# Mutating a minibinder against a DUF447 family protein

The target is a DUF447 family protein from Euryarchaeota, and the sequence used here may be a single domain of it. Its binding site spans a set of strands, the helices beside them and several loops, mixing greasy patches with charged side chains.

Target sequence: MGLLKEGINEVIATTHCNAAPIGIINRNRIARMVLFHHSHTATNVERYGWIVANFIFDPVLYVRTAFEDLPESDLVPEMVEGRRMYRLPDAEAWIAYNAAVERKTDEALIVRLRPLKEMVADLRLHPVNRGFNSIIDATVHATRYVMTGDPWLRKLIDHHASLVRKCGGTREWEALDLLLGYLDRAETGDCGDTPDTPAAPDKQGRSRTSERFRMGELNFR

The starting binder has 65 residues in three helices: MLTKKQKKVRRRFRRRYKRFKKAAKEALKELKDNGITDEEMQYLVDSASGDGMVSLFLRALRKAS

Structure prediction before any mutation:
């Protein structure tokens, strides 16, 4: 409540062995989010009933977490109401939420969020930067574009790439390069032979079980 | 240039994404007195976390290559 503004707040949500960018709508003092049913975040919400919203201003991390998982070793444990939850190490602030499924269909979850703990760790002044904002918008468009091929979405991405080049700093330019790399792989069908989760070669045949969890990277589902 | 198999994968995920958008909008509308405008609903659906869906799509593309 105190950290979220009225309207839609862009954060990086962490769950068990997972991080992903998401919009949290705060309306009439109720926080909610929409998830693809079977997304990693949705699976963790149904299983564990929590998320951590991380306030972090790293555009590279936004792009990376939109397309790849983070290993558990990149997450910091926190004890909240007797449960172990995970946050990002560089979050300037974070909110631990109880996460309850309010509506569930074959394709979507609507999740209601109730704050359990709010922490302010290391707040820094962030002047408004249109390059940073354009990375956020371009990333959302890109995650849809790679699945749909919609040329309008590509046009929007290109518009925002121009703003990143004009208004961004070094970190925003790095984020743009990373984003365009994901797009190129999806457009050419050259999806990279680097595994989504590095696995030891002698562990072939392992399932998506606790062993994957222990390694901190994710084989999707 | 996507292969024929890869184009078939993209068409499958495009249809799934369309179903997701419809289902999410219907579910949000069923939440009475939510205070969410039609425009906010559209933005939430367009901004919904697809972290598992994008990775599933990319994996399916790799398998079809």
């Amino acid at each position: 409540m105190g950290l979220l503004k009225e309207g839609i707040n862009e954060v990086i949500a962490t769950t068990h062995c997972n991080a992903a960018p998401i919009g949290i709508i705060n309306r009439n003092r109720i926080a909610r989010m929409v998830l693809f049913h079977h997304s990693h975040t949705a699976t963790n919400v149904e299983r564990y009933g929590w998320i951590v919203a991380n306030f972090i201003f790293d555009p590279v991390l936004y792009v990376r977490t939109a397309f790849e998982d983070l290993p558990e070793s990149d997450l910091v444990p926190e004890m909240v109401e007797g449960r172990r939850m995970y946050r990002l190490p560089d979050a300037e602030a974070w909110i631990a939420y109880n996460a309850a499924v309010e509506r569930k269909t074959d394709e979507a979850l609507i999740v209601r969020l109730r704050p359990l703990k709010e922490m302010v760790a290391d707040l820094r002044l962030h002047p408004v930067n249109r390059g940073f904002n354009s990375i956020i918008d371009a990333t959302v468009h890109a995650t849809r574009y790679v699945m749909t091929g919609d040329p309008w979405l590509r046009k929007l991405i290109d518009h925002h790439a121009s703003l990143v080049r004009k208004c961004g700093g070094t970190r925003e330019w790095e984020a743009l390069d990373l984003l365009l790399g994901y797009l190129d792989r999806a457009e050419t069908g050259d999806c990279g032979d680097t595994p989504d989760t590095p696995a030891a070669p002698d562990k072939q045949g392992r399932s998506r079980t606790s062993e994957r969890f222990r390694m901190g990277e994710l084989n999707f589902r | 240039m996507l292969t024929k198999k890869q184009k078939k994968v993209r068409r499958r995920f495009r249809r799934r994404y369309k179903r997701f958008k419809k289902a999410a909008k219907e579910a949000l509308k069923e939440l009475k007195d939510n205070g969410i405008t039609d425009e906010e609903m559209q933005y939430l659906v367009d901004s919904a976390s697809g972290d598992g869906m994008v990775s599933l799509f990319l994996r399916a593309l790799r398998k079809a290559s």

Every structure and every effect reported here is computed, not measured. Each variant is built on the best binder so far, called the working design, and compared with it.

1. Changing S to Q at position 49, in the binder's second helix, leaves computed binding about level. The serine rests against I22 on a target strand, whereas the longer glutamine gives up that contact and only grazes target R144. Neither contact seems decisive, and the starting binder remains the working design.

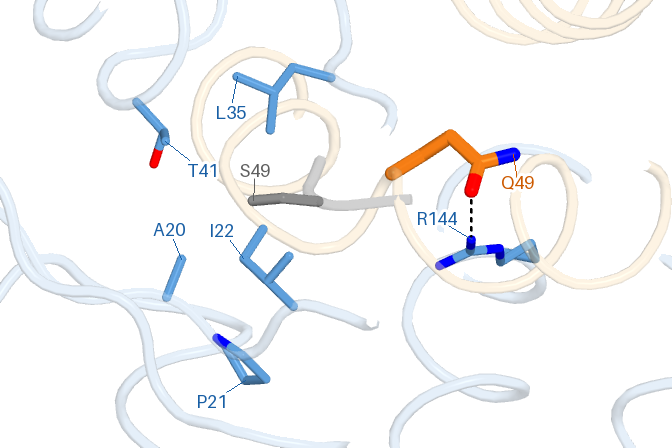
S to Q at position 49 near target I22 and R144, with the old side chain in gray, the new one in orange and target residues in blue. The close-ups each come from a single predicted structure, whose polar contacts are dashed; the discussion ignores those that don't recur across predictions.

2. This variant combines D to N at position 46 with R to M at position 62, and it underperforms badly in silico. Beforehand, the backbone of D46 in the second helix hydrogen-bonds to target R144, while R62 in the third helix brushes target C191, G192 and D196. Afterward the binder cannot be placed reliably, so there are no new contacts to read. Both mutations remove a charge, but their effects cannot be separated, and both are dropped.

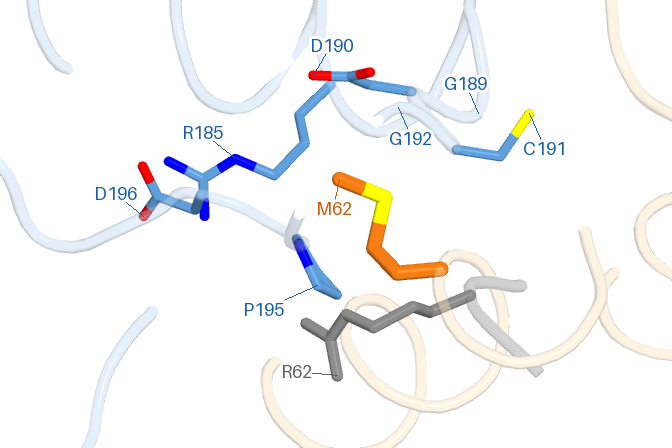
R to M at position 62, with target C191, G192 and D196.

3. With F to Y at position 20 and S to K at position 55, computed binding goes up. In the first helix, the tyrosine touches the same target residues as the phenylalanine: V34, L35, F36, E107 and A108. The third helix sees more change. The serine lay against target F220, but the lysine hydrogen-bonds to the backbone of target A19, T65 and E68, packs against F67 and E68, and forms a salt bridge with D69. Backbone oxygens and an acid are natural partners for its positive tip, making lysine the likelier contributor, though it is not tested alone. Both mutations enter the working design.

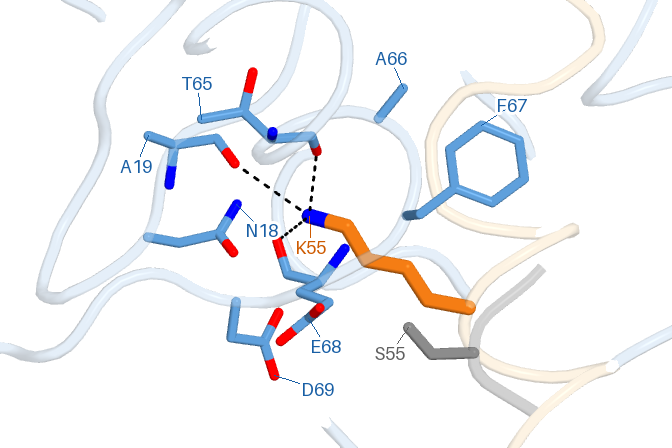
S to K at position 55, with target A19, T65, F67, E68 and D69.

4. Next come K to Q at position 21 and A to E at position 23, both in the first helix. The pair outperforms the working design in silico. Position 21 has no lasting contact with the target either way. At 23, the alanine hardly reaches the target's loop, while the glutamate hydrogen-bonds to T105 and to the backbone of D106 and E107. Those bonds may outweigh the repulsion from nearby target D106, although a contribution from position 21 cannot be excluded. Both are carried forward.

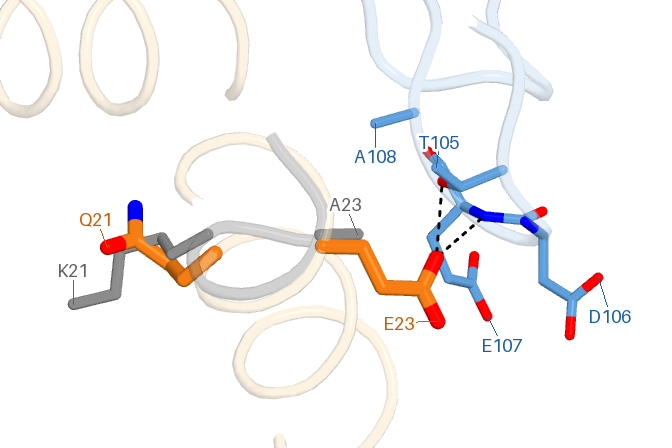
A to E at position 23 and K to Q at position 21, with target T105, D106, E107 and A108.

5. Computed binding goes down with E to Y at position 40, in the second helix. The glutamate lies across target I8 and I25 and makes a salt bridge with target R27. The tyrosine keeps no stable contact at all. This spot appears to suit a flexible acid that serves both the greasy strand surface and the arginine, so E40 stays.

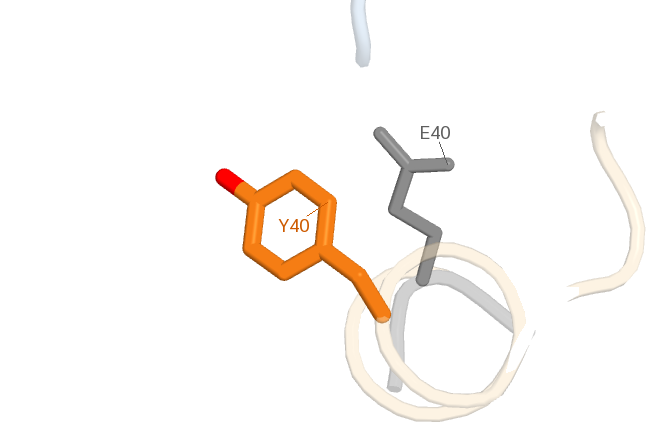
E to Y at position 40, with the old binder laid onto the new pose and no target residue close enough to draw.

6. Swapping G to R at position 50, at the end of the second helix, gives a variant that outperforms in silico. Glycine only skims target A66 and T143. Arginine packs against target P21, A66, T139 and V140 and forms a salt bridge with target E10. It seems to fill unused space with its long chain while delivering a charge to the acid. In the first helix, binder F13 and R14 also gain packing against target M147. R50 joins the working design.

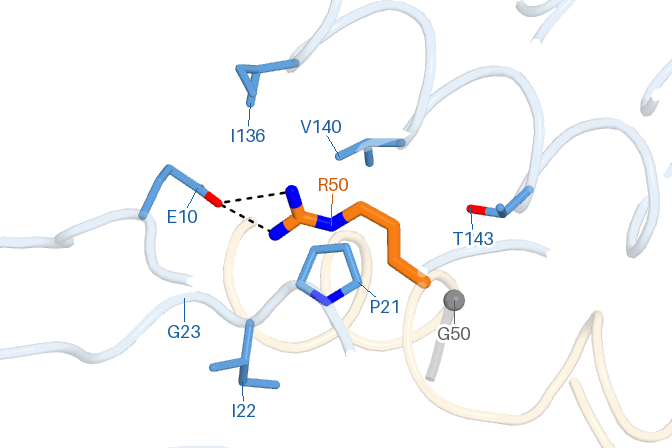
G to R at position 50, with target E10, P21, V140 and T143.

7. Pairing E to T at position 30 with L to M at position 58 makes little difference to computed binding. At the end of the first helix, a salt bridge to target R103 gives way to hydrogen bonds with the same residue. In the third helix, methionine keeps the leucine's contact with target A186 and adds R185. These look like even trades, and neither is kept.

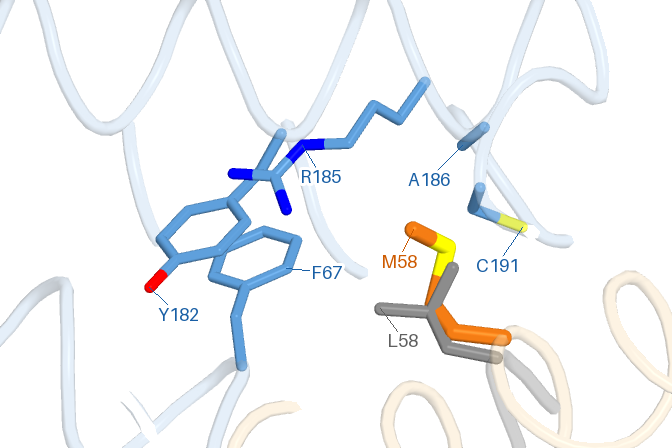
L to M at position 58, with target R185 and A186.

8. After S to Q at position 65, the binder performs about the same in silico. The terminal serine has no settled contact, and glutamine merely brushes the target from G189 to G192. A probably mobile chain end gains little from so light a touch, and the working design is unchanged.

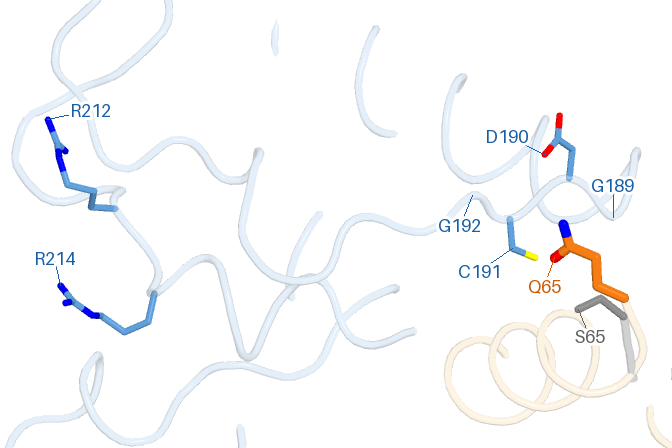
S to Q at position 65, with target G189, D190, C191 and G192.

9. The mutation K to R at position 55 sends computed binding down. Arginine preserves the lysine's backbone hydrogen bonds and the salt bridge to target D69, and adds a bond to target N18. It loses packing against target A66, while binder F13 and R14 lose theirs against target M147. The bulkier tip may seat the binder differently, but the local contacts do not clearly explain the drop. Lysine is retained.

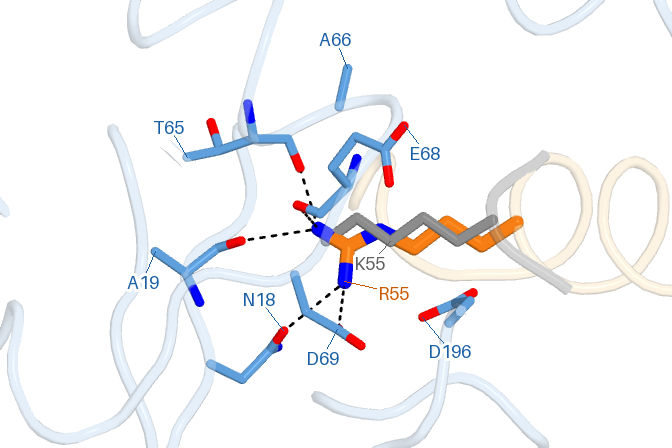
K to R at position 55, with target N18, A19, T65, E68 and D69.

10. With V to E at position 54, in the third helix, computed binding falls sharply. Both side chains pack against target F67 and T143, but glutamate brings a charge to that largely nonpolar surface and finds no salt bridge. Shedding water there is probably costly. Binder F13 and R14 also come away from target M147, and the mutation is discarded.

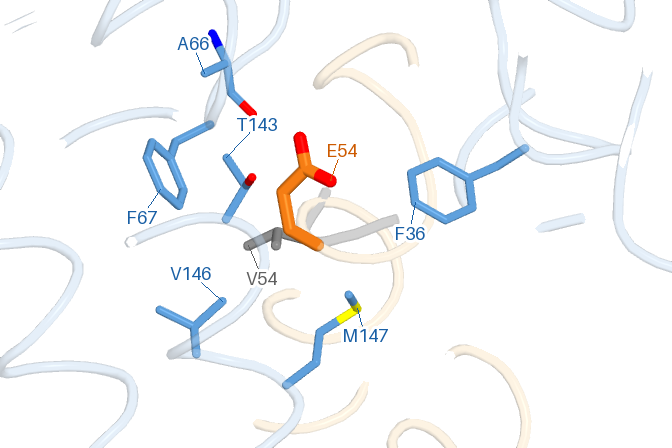
V to E at position 54, with target F67, T143, V146 and M147.

11. Introducing M to N at position 1 and F to W at position 57 neither raises nor lowers computed binding appreciably. The binder's first residue bonds to target T188 backbone to backbone, which either side chain allows. In the third helix, tryptophan covers target V146 and M147 as phenylalanine does, so the larger ring seems to fit without adding anything. The working design stays as it is.

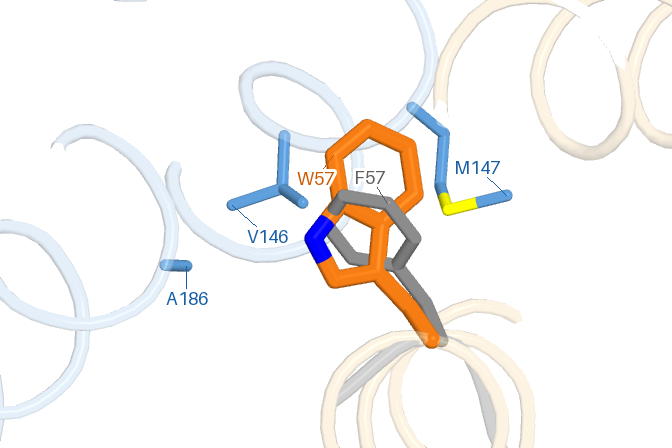
F to W at position 57, with target V146, M147 and A186.

12. A variant carrying R to Y at position 14 and R to W at position 62 underperforms by a wide margin in silico. In the first helix, R14 hydrogen-bonds to the backbone of target V146 and packs against M147 and T148, and tyrosine keeps only the T148 contact. At 62, both side chains touch target C191. The visible loss is at 14, but this pair also removes two positive charges, so the cause is uncertain. Both arginines stay.

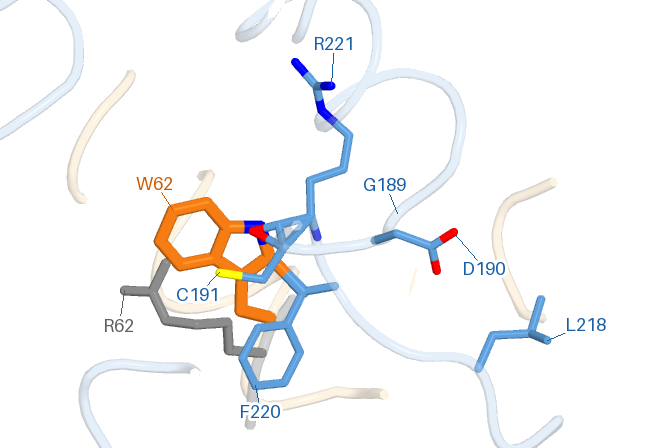
R to W at position 62, with target G189, D190 and C191.

13. Changing V to Q at position 54 brings a steep drop in computed binding. Glutamine still packs against target F67 and T143 and even adds a hydrogen bond to the backbone of target A66, yet binder F13 and R14 again lose target M147. Since glutamine is neutral, charge alone is unlikely to explain the glutamate result. Both replacements are longer and more polar than valine, suggesting a need for something compact and hydrophobic. V54 remains.

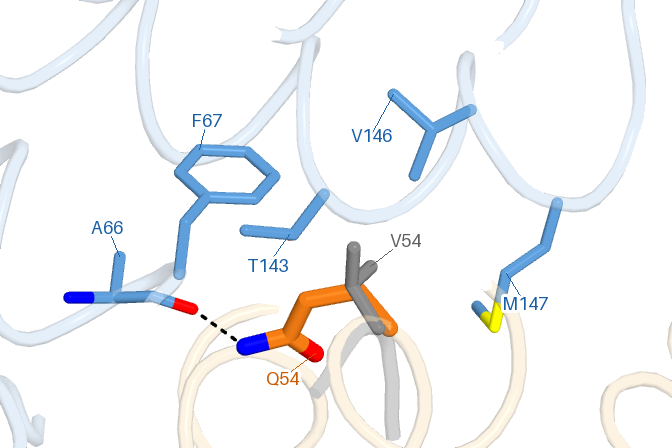
V to Q at position 54, with target A66, F67 and T143.

14. Together, R to A at position 16 and R to I at position 50 heavily underperform in silico. In the first helix, R16 lies against target F36, H38 and E107, while alanine only grazes target M215. Isoleucine at 50 touches target R144 but gives up the E10 salt bridge and all of the arginine's packing. That loss fits the earlier gain from R50, though position 16 may share the blame. Neither mutation is kept.

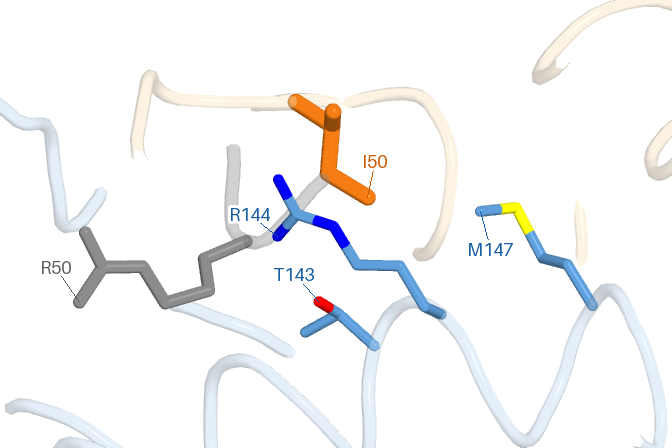
R to I at position 50, with the old binder laid onto the new pose, beside target T143, R144 and M147.

15. Combining E to N at position 40 with K to L at position 55 takes computed binding down a long way. The shorter, neutral asparagine scarcely reaches target R27. Leucine still touches target F67 but cannot make the lysine's hydrogen bonds or its salt bridge to target D69. The binder shifts on the target, plausibly because two polar anchors go at once, and the variant is dropped.

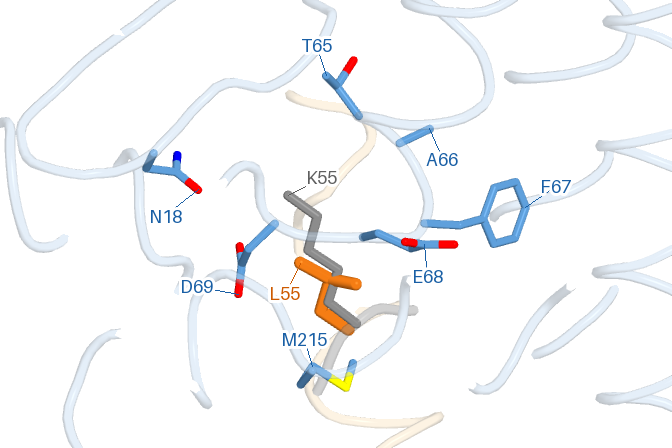
K to L at position 55, with target T65, F67, E68 and D69.

The best design overall is variant 6, which carries Y20, Q21, E23, R50 and K55. It far outperforms the starting binder in silico, and its interface is predicted with confidence.

Final sequence: MLTKKQKKVRRRFRRRYKRYQKEAKEALKELKDNGITDEEMQYLVDSASRDGMVKLFLRALRKAS

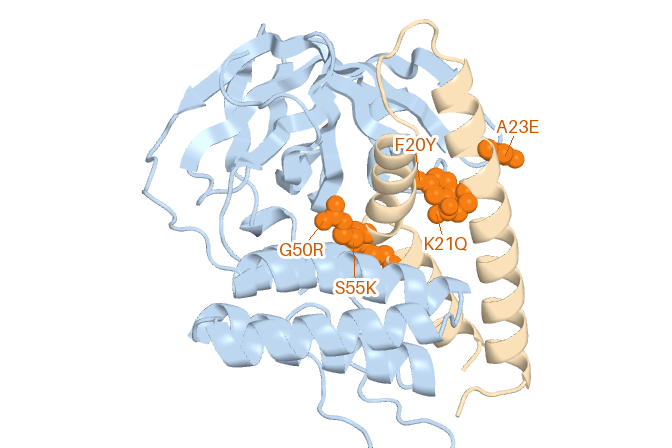
The final complex, with the target in pale blue, the binder in pale orange and the side chains that differ from the start as orange spheres.

For this target, the predictions favor hydrophobic packing combined with long, charged side chains that reach specific partners. Single mutations give the clearest evidence: arginine at binder position 50 for target E10, a compact nonpolar valine at 54 against F67 and T143, lysine at 55 for the backbone near D69, and glutamate at 40 for R27. Glutamate at 23, bonding to the target's T105 loop, and arginines at 14 and 16 also look useful, though they are changed only in pairs. In the model, binder Y20, L28 and L44 cover the strand surface around target V34, while F13, Y17, M53 and F57 gather around M147.

The predictions argue against long polar residues at binder position 54, tyrosine at 40, arginine in place of lysine at 55, and stripping the charge from side chains that form these anchors. The substitutions tried at 1, 30, 49, 57, 58 and 65 appear tolerated, with no computed gain.